Ranking nanobody variants against a DUF721 protein

The target is a DUF721 domain-containing protein from Cyanobacteriota.

Target sequence: MNWFAQLTRLILDFYRENPVELRQLQGLKACRLSRRWGVLRIECRDRQVAETLLAAQDLLKEPISELRIAHQINILVNGVLISSLVVDPTKLTFS

Starting nanobody, numbered sequentially along the chain: EVQLVESGGGLVQAGGSLRLFCAASGFTVSNYIVAWLRQAPGKRREWVAMIMRTDETYYADSVKDRFTISRDNAKNTVSLQMNSLKPEDTAIYFCAAKEGRRGGRSLRFQHWGQGTQVTVSS

In silico complex, binder last:
Amino acid sequence: MNWFAQLTRLILDFYRENPVELRQLQGLKACRLSRRWGVLRIECRDRQVAETLLAAQDLLKEPISELRIAHQINILVNGVLISSLVVDPTKLTFS
Amino acid sequence: EVQLVESGGGLVQAGGSLRLFCAASGFTVSNYIVAWLRQAPGKRREWVAMIMRTDETYYADSVKDRFTISRDNAKNTVSLQMNSLKPEDTAIYFCAAKEGRRGGRSLRFQHWGQGTQVTVSS
């Protein structure tokens, strides 16, 4: 198993029943994900894919925040950082 | 009334196993995304495992290959089999459920159990 392939499926699966939102994140399939020290790295195939994900950044952030997977998302193309996104933690209710 | 009740927590030695159960009442568990989360004293709450309505499962990398989430629709329960336990697995374990995302609603978990304590001694 590649844990990061699991993470891509997980993010998309959060929007499975919402076709408009899911379509905005399909570019994630053309990316390689990794994570280190709380930073999620998204290496996109090309700049068009990266811009698509940036346009949908709120949708991208939501499952990451909800599950506390990372506090920061870096979007890259060919190893070059395109954007760095801060992910605010979501407090989960215990009642 | 919608409720989630966790059970199966306890004290276990490192290397041991434990099985947690999350019993749902007032709703059908297979219609919900169900997750296990945990919180140790002084640490951030973290997700552990999740099972989607499609039976797809996802795990935090710290527990992958040691923990298994499963759903028993006939008993309306979700369970977490925890193997090869380590002292760092010590925490209160919570079961949480959310509806699938309909109409662009938030992904927040709406229903939570009270938690069950798991203590792993070295």
């Amino acid at each position: 198993m590649n844990w990061f392939a699991q993470l891509t499926r997980l993010i998309l699966d959060f929007y499975r029943e919402n076709p408009v939102e899911l379509r905005q994140l399909q570019g994630l399939k053309a990316c390689r994900l990794s994570r280190r020290w709380g930073v999620l790295r998204i290496e996109c195939r090309d700049r068009q894919v990266a811009e698509t994900l940036l346009a949908a950044q709120d949708l991208l952030k939501e499952p990451i925040s909800e599950l506390r997977i990372a506090h920061q998302i870096n979007i890259l193309v060919n190893g070059v950082l395109i954007s760095s996104l801060v992910v605010d933690p979501t407090k989960l209710t215990f009642s | 009334e919608v409720q989630l009740v966790e059970s199966g927590g306890g004290l276990v030695q490192a290397g041991g196993s434990l099985r947690l159960f999350c019993a749902a009442s007032g709703f059908t568990v297979s219609n919900y995304i169900v997750a296990w989360l945990r919180q140790a004293p002084g640490k951030r709450r973290e997700w552990v495992a999740m099972i989607m309505r499609t039976d797809e499962t996802y795990y935090a990398d710290s527990v992958k290959d040691r923990f298994t989430i499963s759903r028993d629709n006939a008993k309306n329960t979700v369970s977490l089999q925890m193997n090869s336990l380590k002292p760092e697995d010590t925490a209160i374990y919570f079961c949480a459920a959310k509806e699938g995302r309909r109409g662009g609603r938030s992904l927040r978990f709406q229903h939570w159990g009270q938690g069950t304590q798991v203590t792993v001694s070295s």

All structures here are predicted, and every effect on binding is a computational judgment of the modelled interface, with nothing measured.

Problem: How does a design with D55G and T57Q, both in the binder's CDR2 loop, compare with the starting nanobody?

Solution: It ranks better and becomes the incumbent, the design on which further substitutions are made. Position 55 has no consistent contact before or after, while position 57 goes from grazing target Q6 to grazing Q6 and R9. These contacts do not explain the gain, and neither substitution can be credited alone.

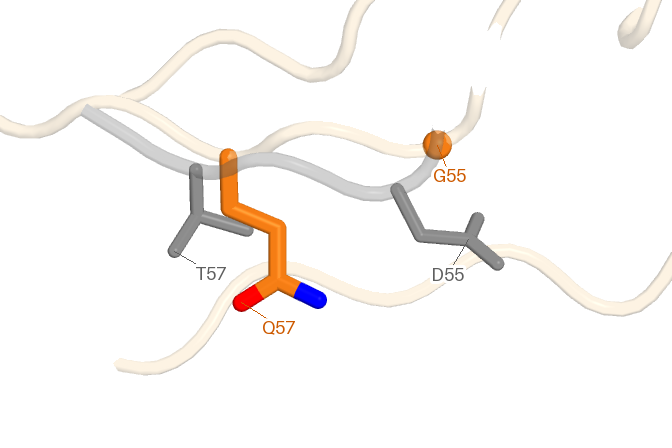
D55G and T57Q, with old side chains gray and new ones orange; target residues, blue in other close-ups, are too distant to appear. Each close-up shows one of several predicted models, with close polar atoms joined by dashes; the text counts only contacts that most of the models share.

Problem: What does R108V, in CDR3, do to the incumbent?

Solution: The design ranks about the same, so the substitution is not kept. Arginine only brushes target E66 and K91, and valine still brushes E66. So marginal a contact appears to have little need of a positive charge.

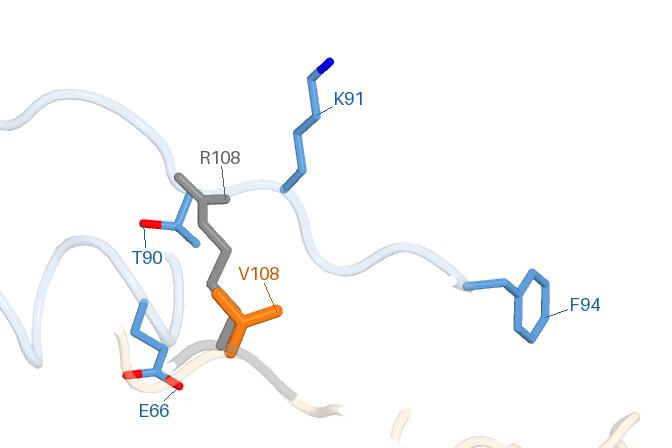
R108V with target E66, T90, K91 and F94.

Problem: How do the CDR3 substitutions G104S and F109I fare together?

Solution: They rank worse and are dropped. S104 gains a backbone hydrogen bond to target N18. Where F109 lay against target L92, I109 rests on E66 and bonds to it through the backbone. The binder also repositions, gaining some nonpolar contacts but losing contacts with target W3 and the salt bridge from its K98 to target E66. The rearrangement may cost more than the new bonds return.

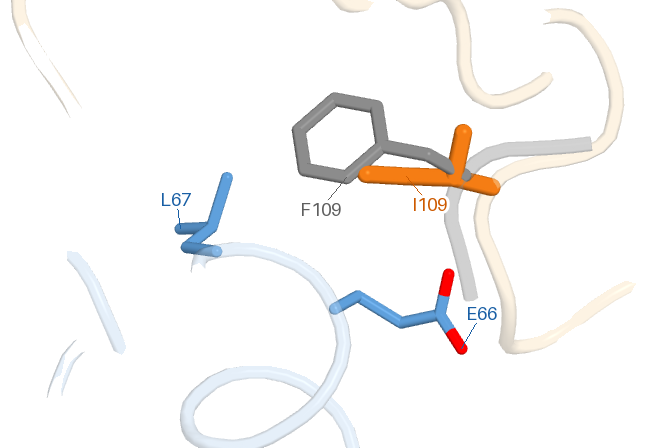
F109I with target E66 and L67, the old binder superimposed on the new pose.

Problem: Where does a design with R53K, in CDR2, rank?

Solution: It ranks better and is the new incumbent. Both side chains form a salt bridge with target E17, and binder R45 gains a backbone hydrogen bond to target R68. Lysine's smaller charged group may let the binder settle more comfortably, though the local contact shows no difference.

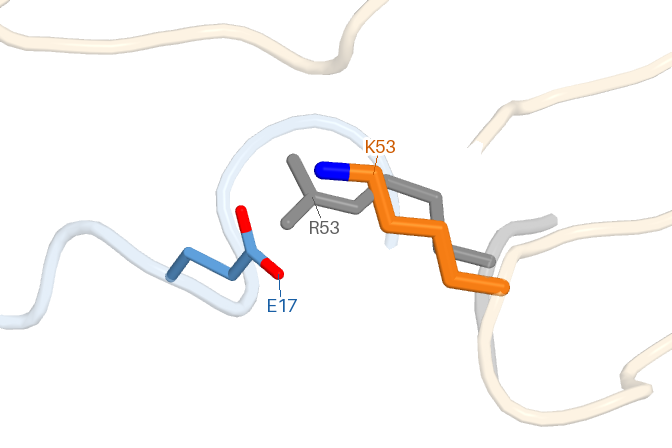
R53K with target E17.

Problem: What follows from pairing E56D in CDR2 with R108L in CDR3?

Solution: The ranking is essentially unchanged, and the incumbent stays. The shorter aspartate loses glutamate's salt bridge with target R9 and sits near the like charge of target D13. Position 108 remains in only glancing contact. The change at 56 looks unfavorable, yet the pair carries no evident penalty, suggesting that this bridge is dispensable.

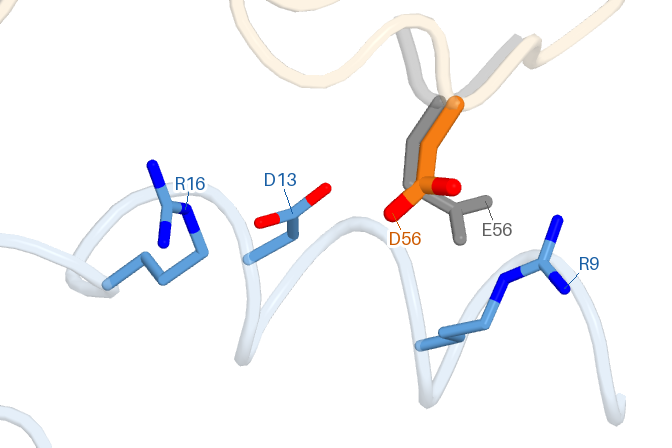
E56D with target R9, D13 and R16.

Problem: How does the incumbent respond to Y58F in CDR2 plus G104T in CDR3?

Solution: This design ranks far worse and cannot be placed reliably on the target. In the incumbent, Y58 lies across target Q6, R9, L10 and D13 and hydrogen bonds to D13, while G104 merely skims N18 and E21. Phenylalanine lacks tyrosine's hydroxyl, making that bond a plausible suspect, but the pair does not isolate it.

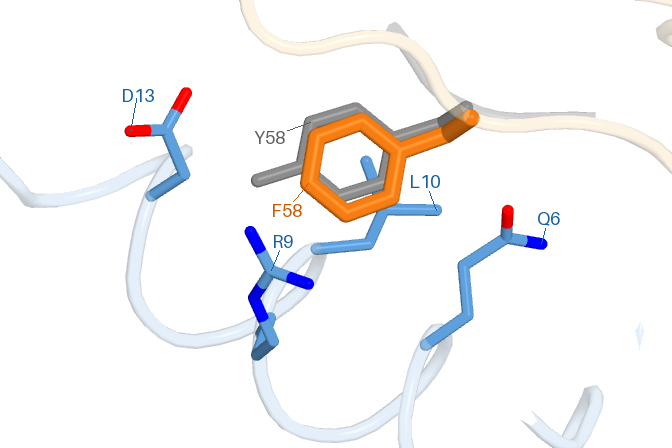
Y58F with target Q6, R9, L10 and D13.

Problem: What happens with G104R alone, in CDR3?

Solution: It ranks level with the incumbent and is not adopted. Glycine skims target N18 and E21, and arginine only skims E21, forming no salt bridge. This position at the rim apparently has room for a large side chain without profiting from it.

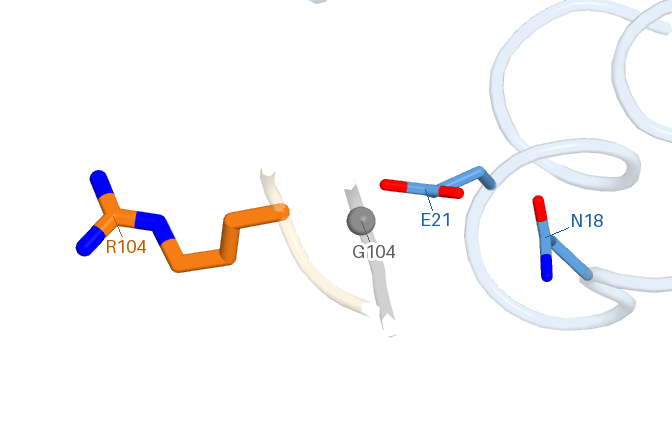
G104R with target N18 and E21.

Problem: How does K53A, in CDR2, compare with the incumbent?

Solution: It ranks far worse, so lysine stays. Short, uncharged alanine loses the salt bridge with target E17 and finds no other partner. Polar links from binder R45, D61 and K64 to target R68, R35 and M1, respectively, also disappear. Since arginine and lysine both reach E17, a long positive side chain here probably helps anchor the wider interface.

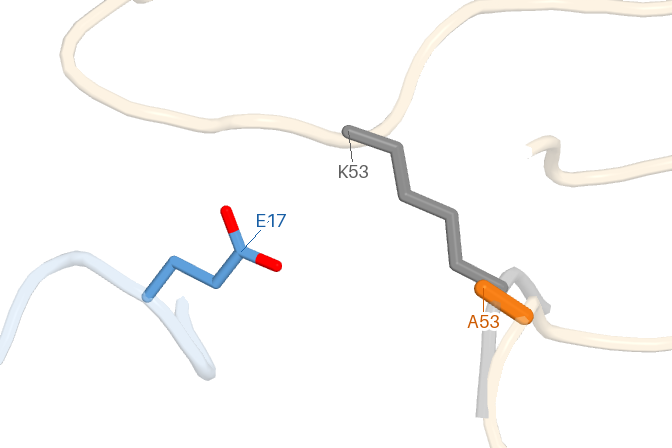
K53A with target E17.

Problem: What is the effect of Y58Q, in CDR2?

Solution: The design ranks far worse and is set aside, with no dependable binding arrangement predicted. Glutamine can form hydrogen bonds, but it lacks the broad ring that tyrosine lays along the target helix from Q6 to D13. Polarity alone seems insufficient.

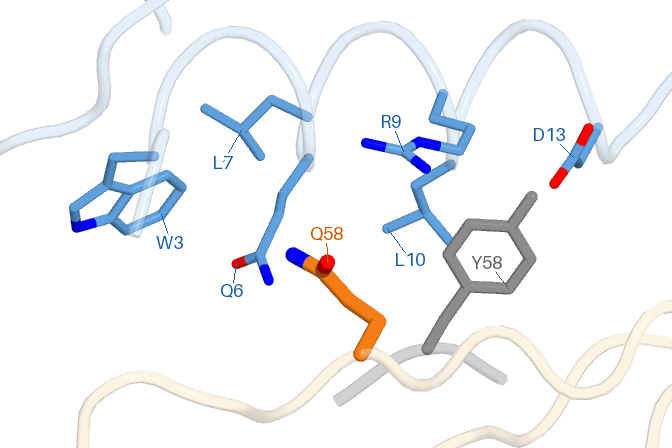
Y58Q with target W3, Q6, L7, R9, L10 and D13.

Problem: Where does Y58T, at the same CDR2 position, rank?

Solution: It too ranks far worse, and its placement is uncertain. Threonine keeps a hydroxyl, but on a side chain probably too short to cover target Q6, R9 and L10 while bonding to D13. The incumbent keeps its tyrosine.

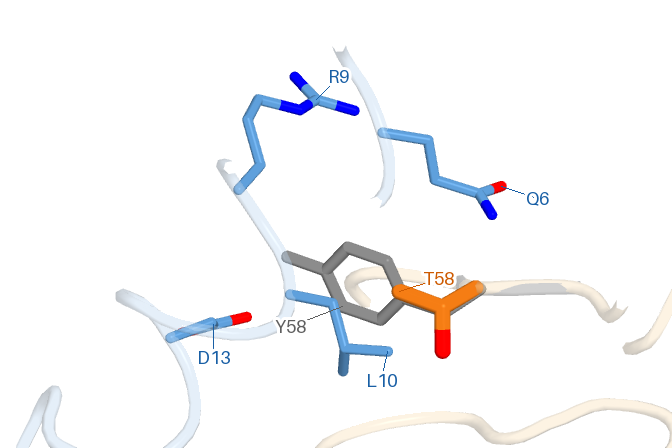
Y58T superimposed on the earlier design's pose, with target Q6, R9, L10 and D13.

Problem: How does a design with K98M, in CDR3, fare?

Solution: It ranks far better and takes over as the incumbent. Lysine's salt bridge with target E66 gives way to methionine lying against target F14. Binder I33 also closes onto F14, while binder L107 and R108 gain contacts with target P63 and E66, respectively. Burying the aromatic ring among nonpolar side chains seems to be worth more than the lost charge pair.

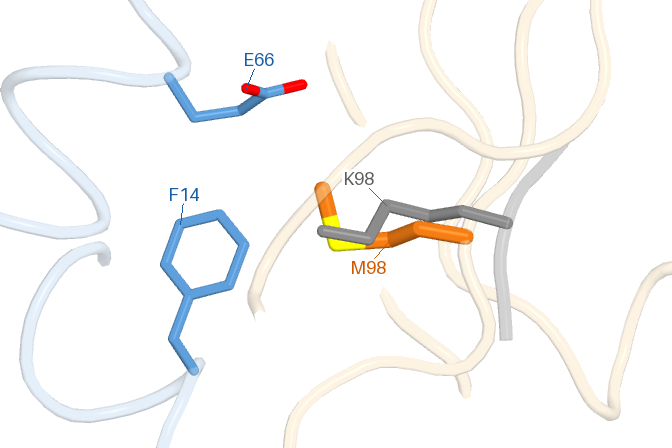
K98M with target F14 and E66.

Problem: What comes of combining K53R in CDR2 with L107K in CDR3?

Solution: The combination ranks worse and is not kept. R53 preserves the bridge to target E17. Leucine at 107 nestles among target F14, Y15, E62 and P63; lysine gives up Y15 and P63 while adding a hydrogen bond to N18. Binder I33 and M52 also lose touch with F14. A charge may suit this largely nonpolar patch poorly, but the design also undoes the favorable R53K, so the blame may be shared.

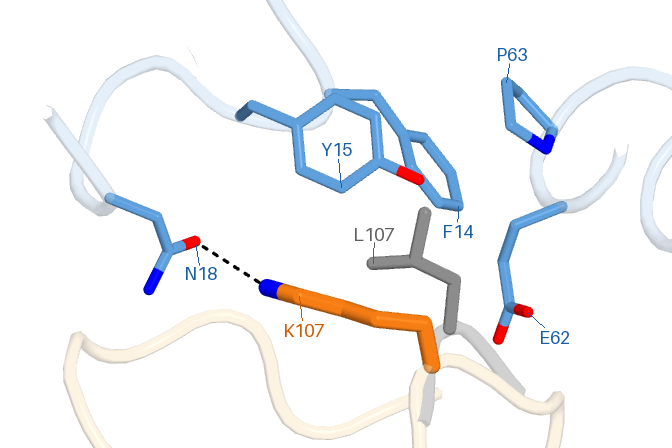
L107K with target F14, Y15, N18, E62 and P63.

Problem: What does F109T, in CDR3, do to the ranking?

Solution: The design ranks far worse, leaving the incumbent in place. Phenylalanine rests against target E66 and L67 and makes a backbone hydrogen bond to E66. Threonine holds no lasting contact, and the binder moves, with its M50 and M52 leaving target F14. The large ring likely helps seat the loop, consistent with the movement in the design containing F109I.

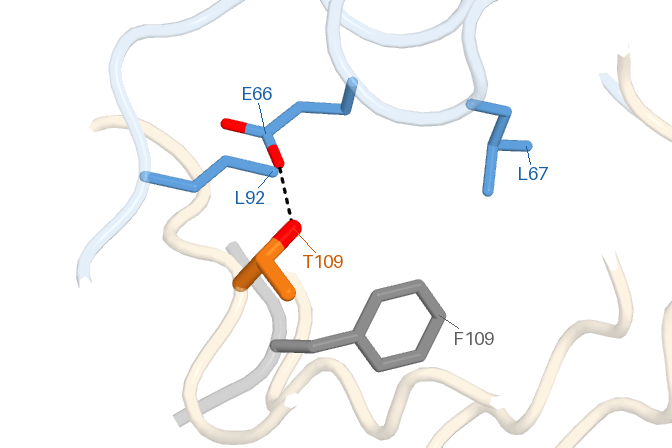
F109T with target E66, L67 and L92.

Problem: How does N31D, in CDR1, compare with the incumbent?

Solution: It ranks about the same and is not carried forward. Neither asparagine nor aspartate engages the target consistently, so the added negative charge presumably has little to attract or repel.

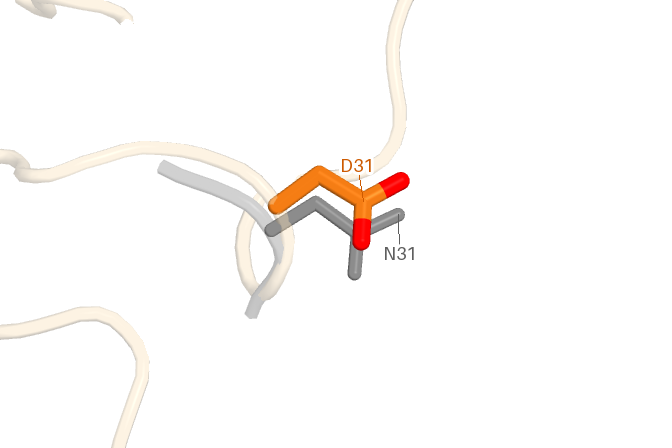
N31D, with no target residue near enough to show.

Problem: Where does a design with M52K in CDR2 and L107Q in CDR3 stand?

Solution: It ranks far worse and is dropped, with no trustworthy model of the complex. In the incumbent, M52 lies against target D13 and F14, and L107 also covers F14. Putting charged and polar groups at these positions probably disrupts the nonpolar cluster around that ring, although their separate effects are unknown.

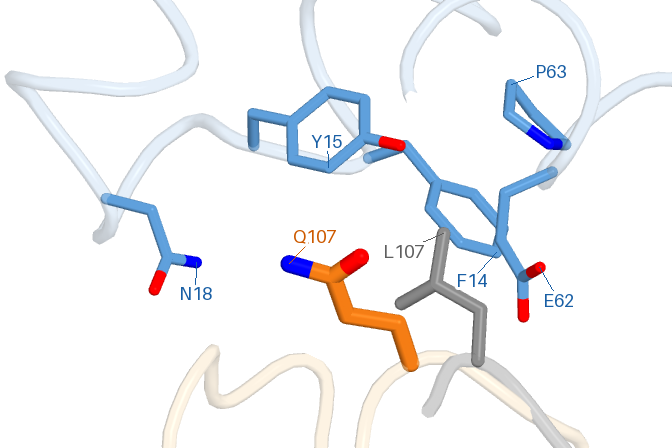
L107Q with target F14, Y15, N18, E62 and P63.

Problem: What is the result of T54P, in CDR2?

Solution: The design ranks on a par with the incumbent, which stays. Proline leans on target R16 just as threonine does. Binder E56 switches its salt bridge from target R9 to R16 and comes near the negative D13. The loop appears to tolerate both the more rigid residue and the change of partner.

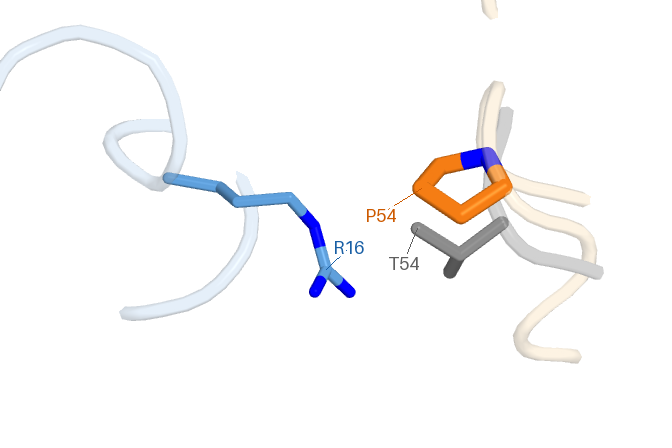
T54P with target R16.

Problem: How do Y58R in CDR2 and S106T in CDR3 perform together?

Solution: They rank far worse and are discarded. R58 forms a salt bridge with target D13 and still meets L10, but it covers less of the helix and brings its positive charge close to target R9. The binder also loses E56's bridge to R9 and M52's contact with F14. Position 106 only grazes target E62 either way, so Y58R is the likelier cause, in line with the other replacements of this tyrosine.

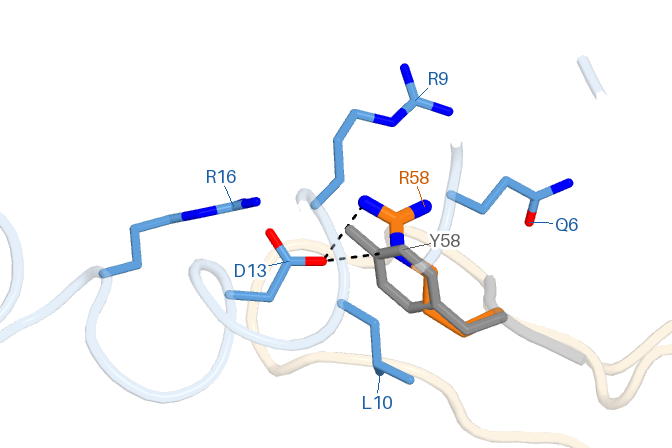
Y58R with target Q6, R9, L10, D13 and R16.

Problem: What happens when E56M in CDR2 accompanies R101M in CDR3?

Solution: The design ranks worse, and neither substitution is kept. M56 touches target R9 but cannot form glutamate's salt bridge. M101 contacts target Y15 and N18, giving up arginine's bridges to E21 and E62. Because the design containing E56D lost the R9 bridge without evident harm, the loss at 101 may matter more, though it is not tested alone.

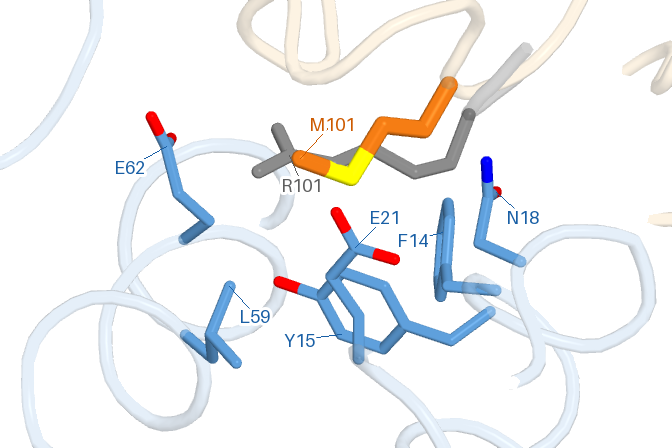
R101M with target F14, Y15, N18, E21, L59 and E62.

The best design overall carries D55G, T57Q, R53K and K98M. It ranks far better than the starting nanobody, and its interface is predicted with confidence.

Final sequence: EVQLVESGGGLVQAGGSLRLFCAASGFTVSNYIVAWLRQAPGKRREWVAMIMKTGEQYYADSVKDRFTISRDNAKNTVSLQMNSLKPEDTAIYFCAAMEGRRGGRSLRFQHWGQGTQVTVSS

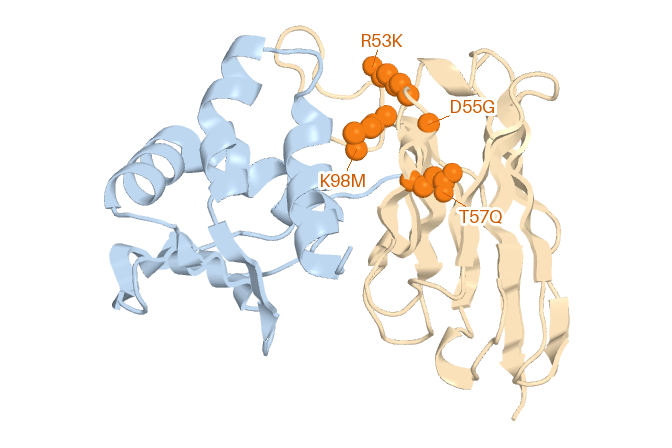
The final complex, with the target pale blue, the binder pale orange and side chains that differ from the start as orange spheres.

Against this target, the predictions favor a nonpolar core around target F14 and L67, supplied by binder I33, W47, M50, M52, M98, L107 and F109. Within it, the clearest preferences are for methionine over lysine at 98 and a large ring at 109. They also favor tyrosine at binder position 58, whose ring covers the target helix while its hydroxyl can bond to D13.

Around that core, the predictions favor long positive side chains facing the target's acids: lysine at 53 for E17 and, less certainly, arginine at 101 for E21 and E62. Binder G55 and Q57 are favored as a pair for unclear reasons, while positions 31, 54, 56, 104 and 108 each tolerate at least one substitution. The changes to avoid, for predicted binding, are replacing Y58, shrinking F109, removing the charge at 53 and, on the evidence of paired substitutions, putting polar or charged side chains at 52 and 107.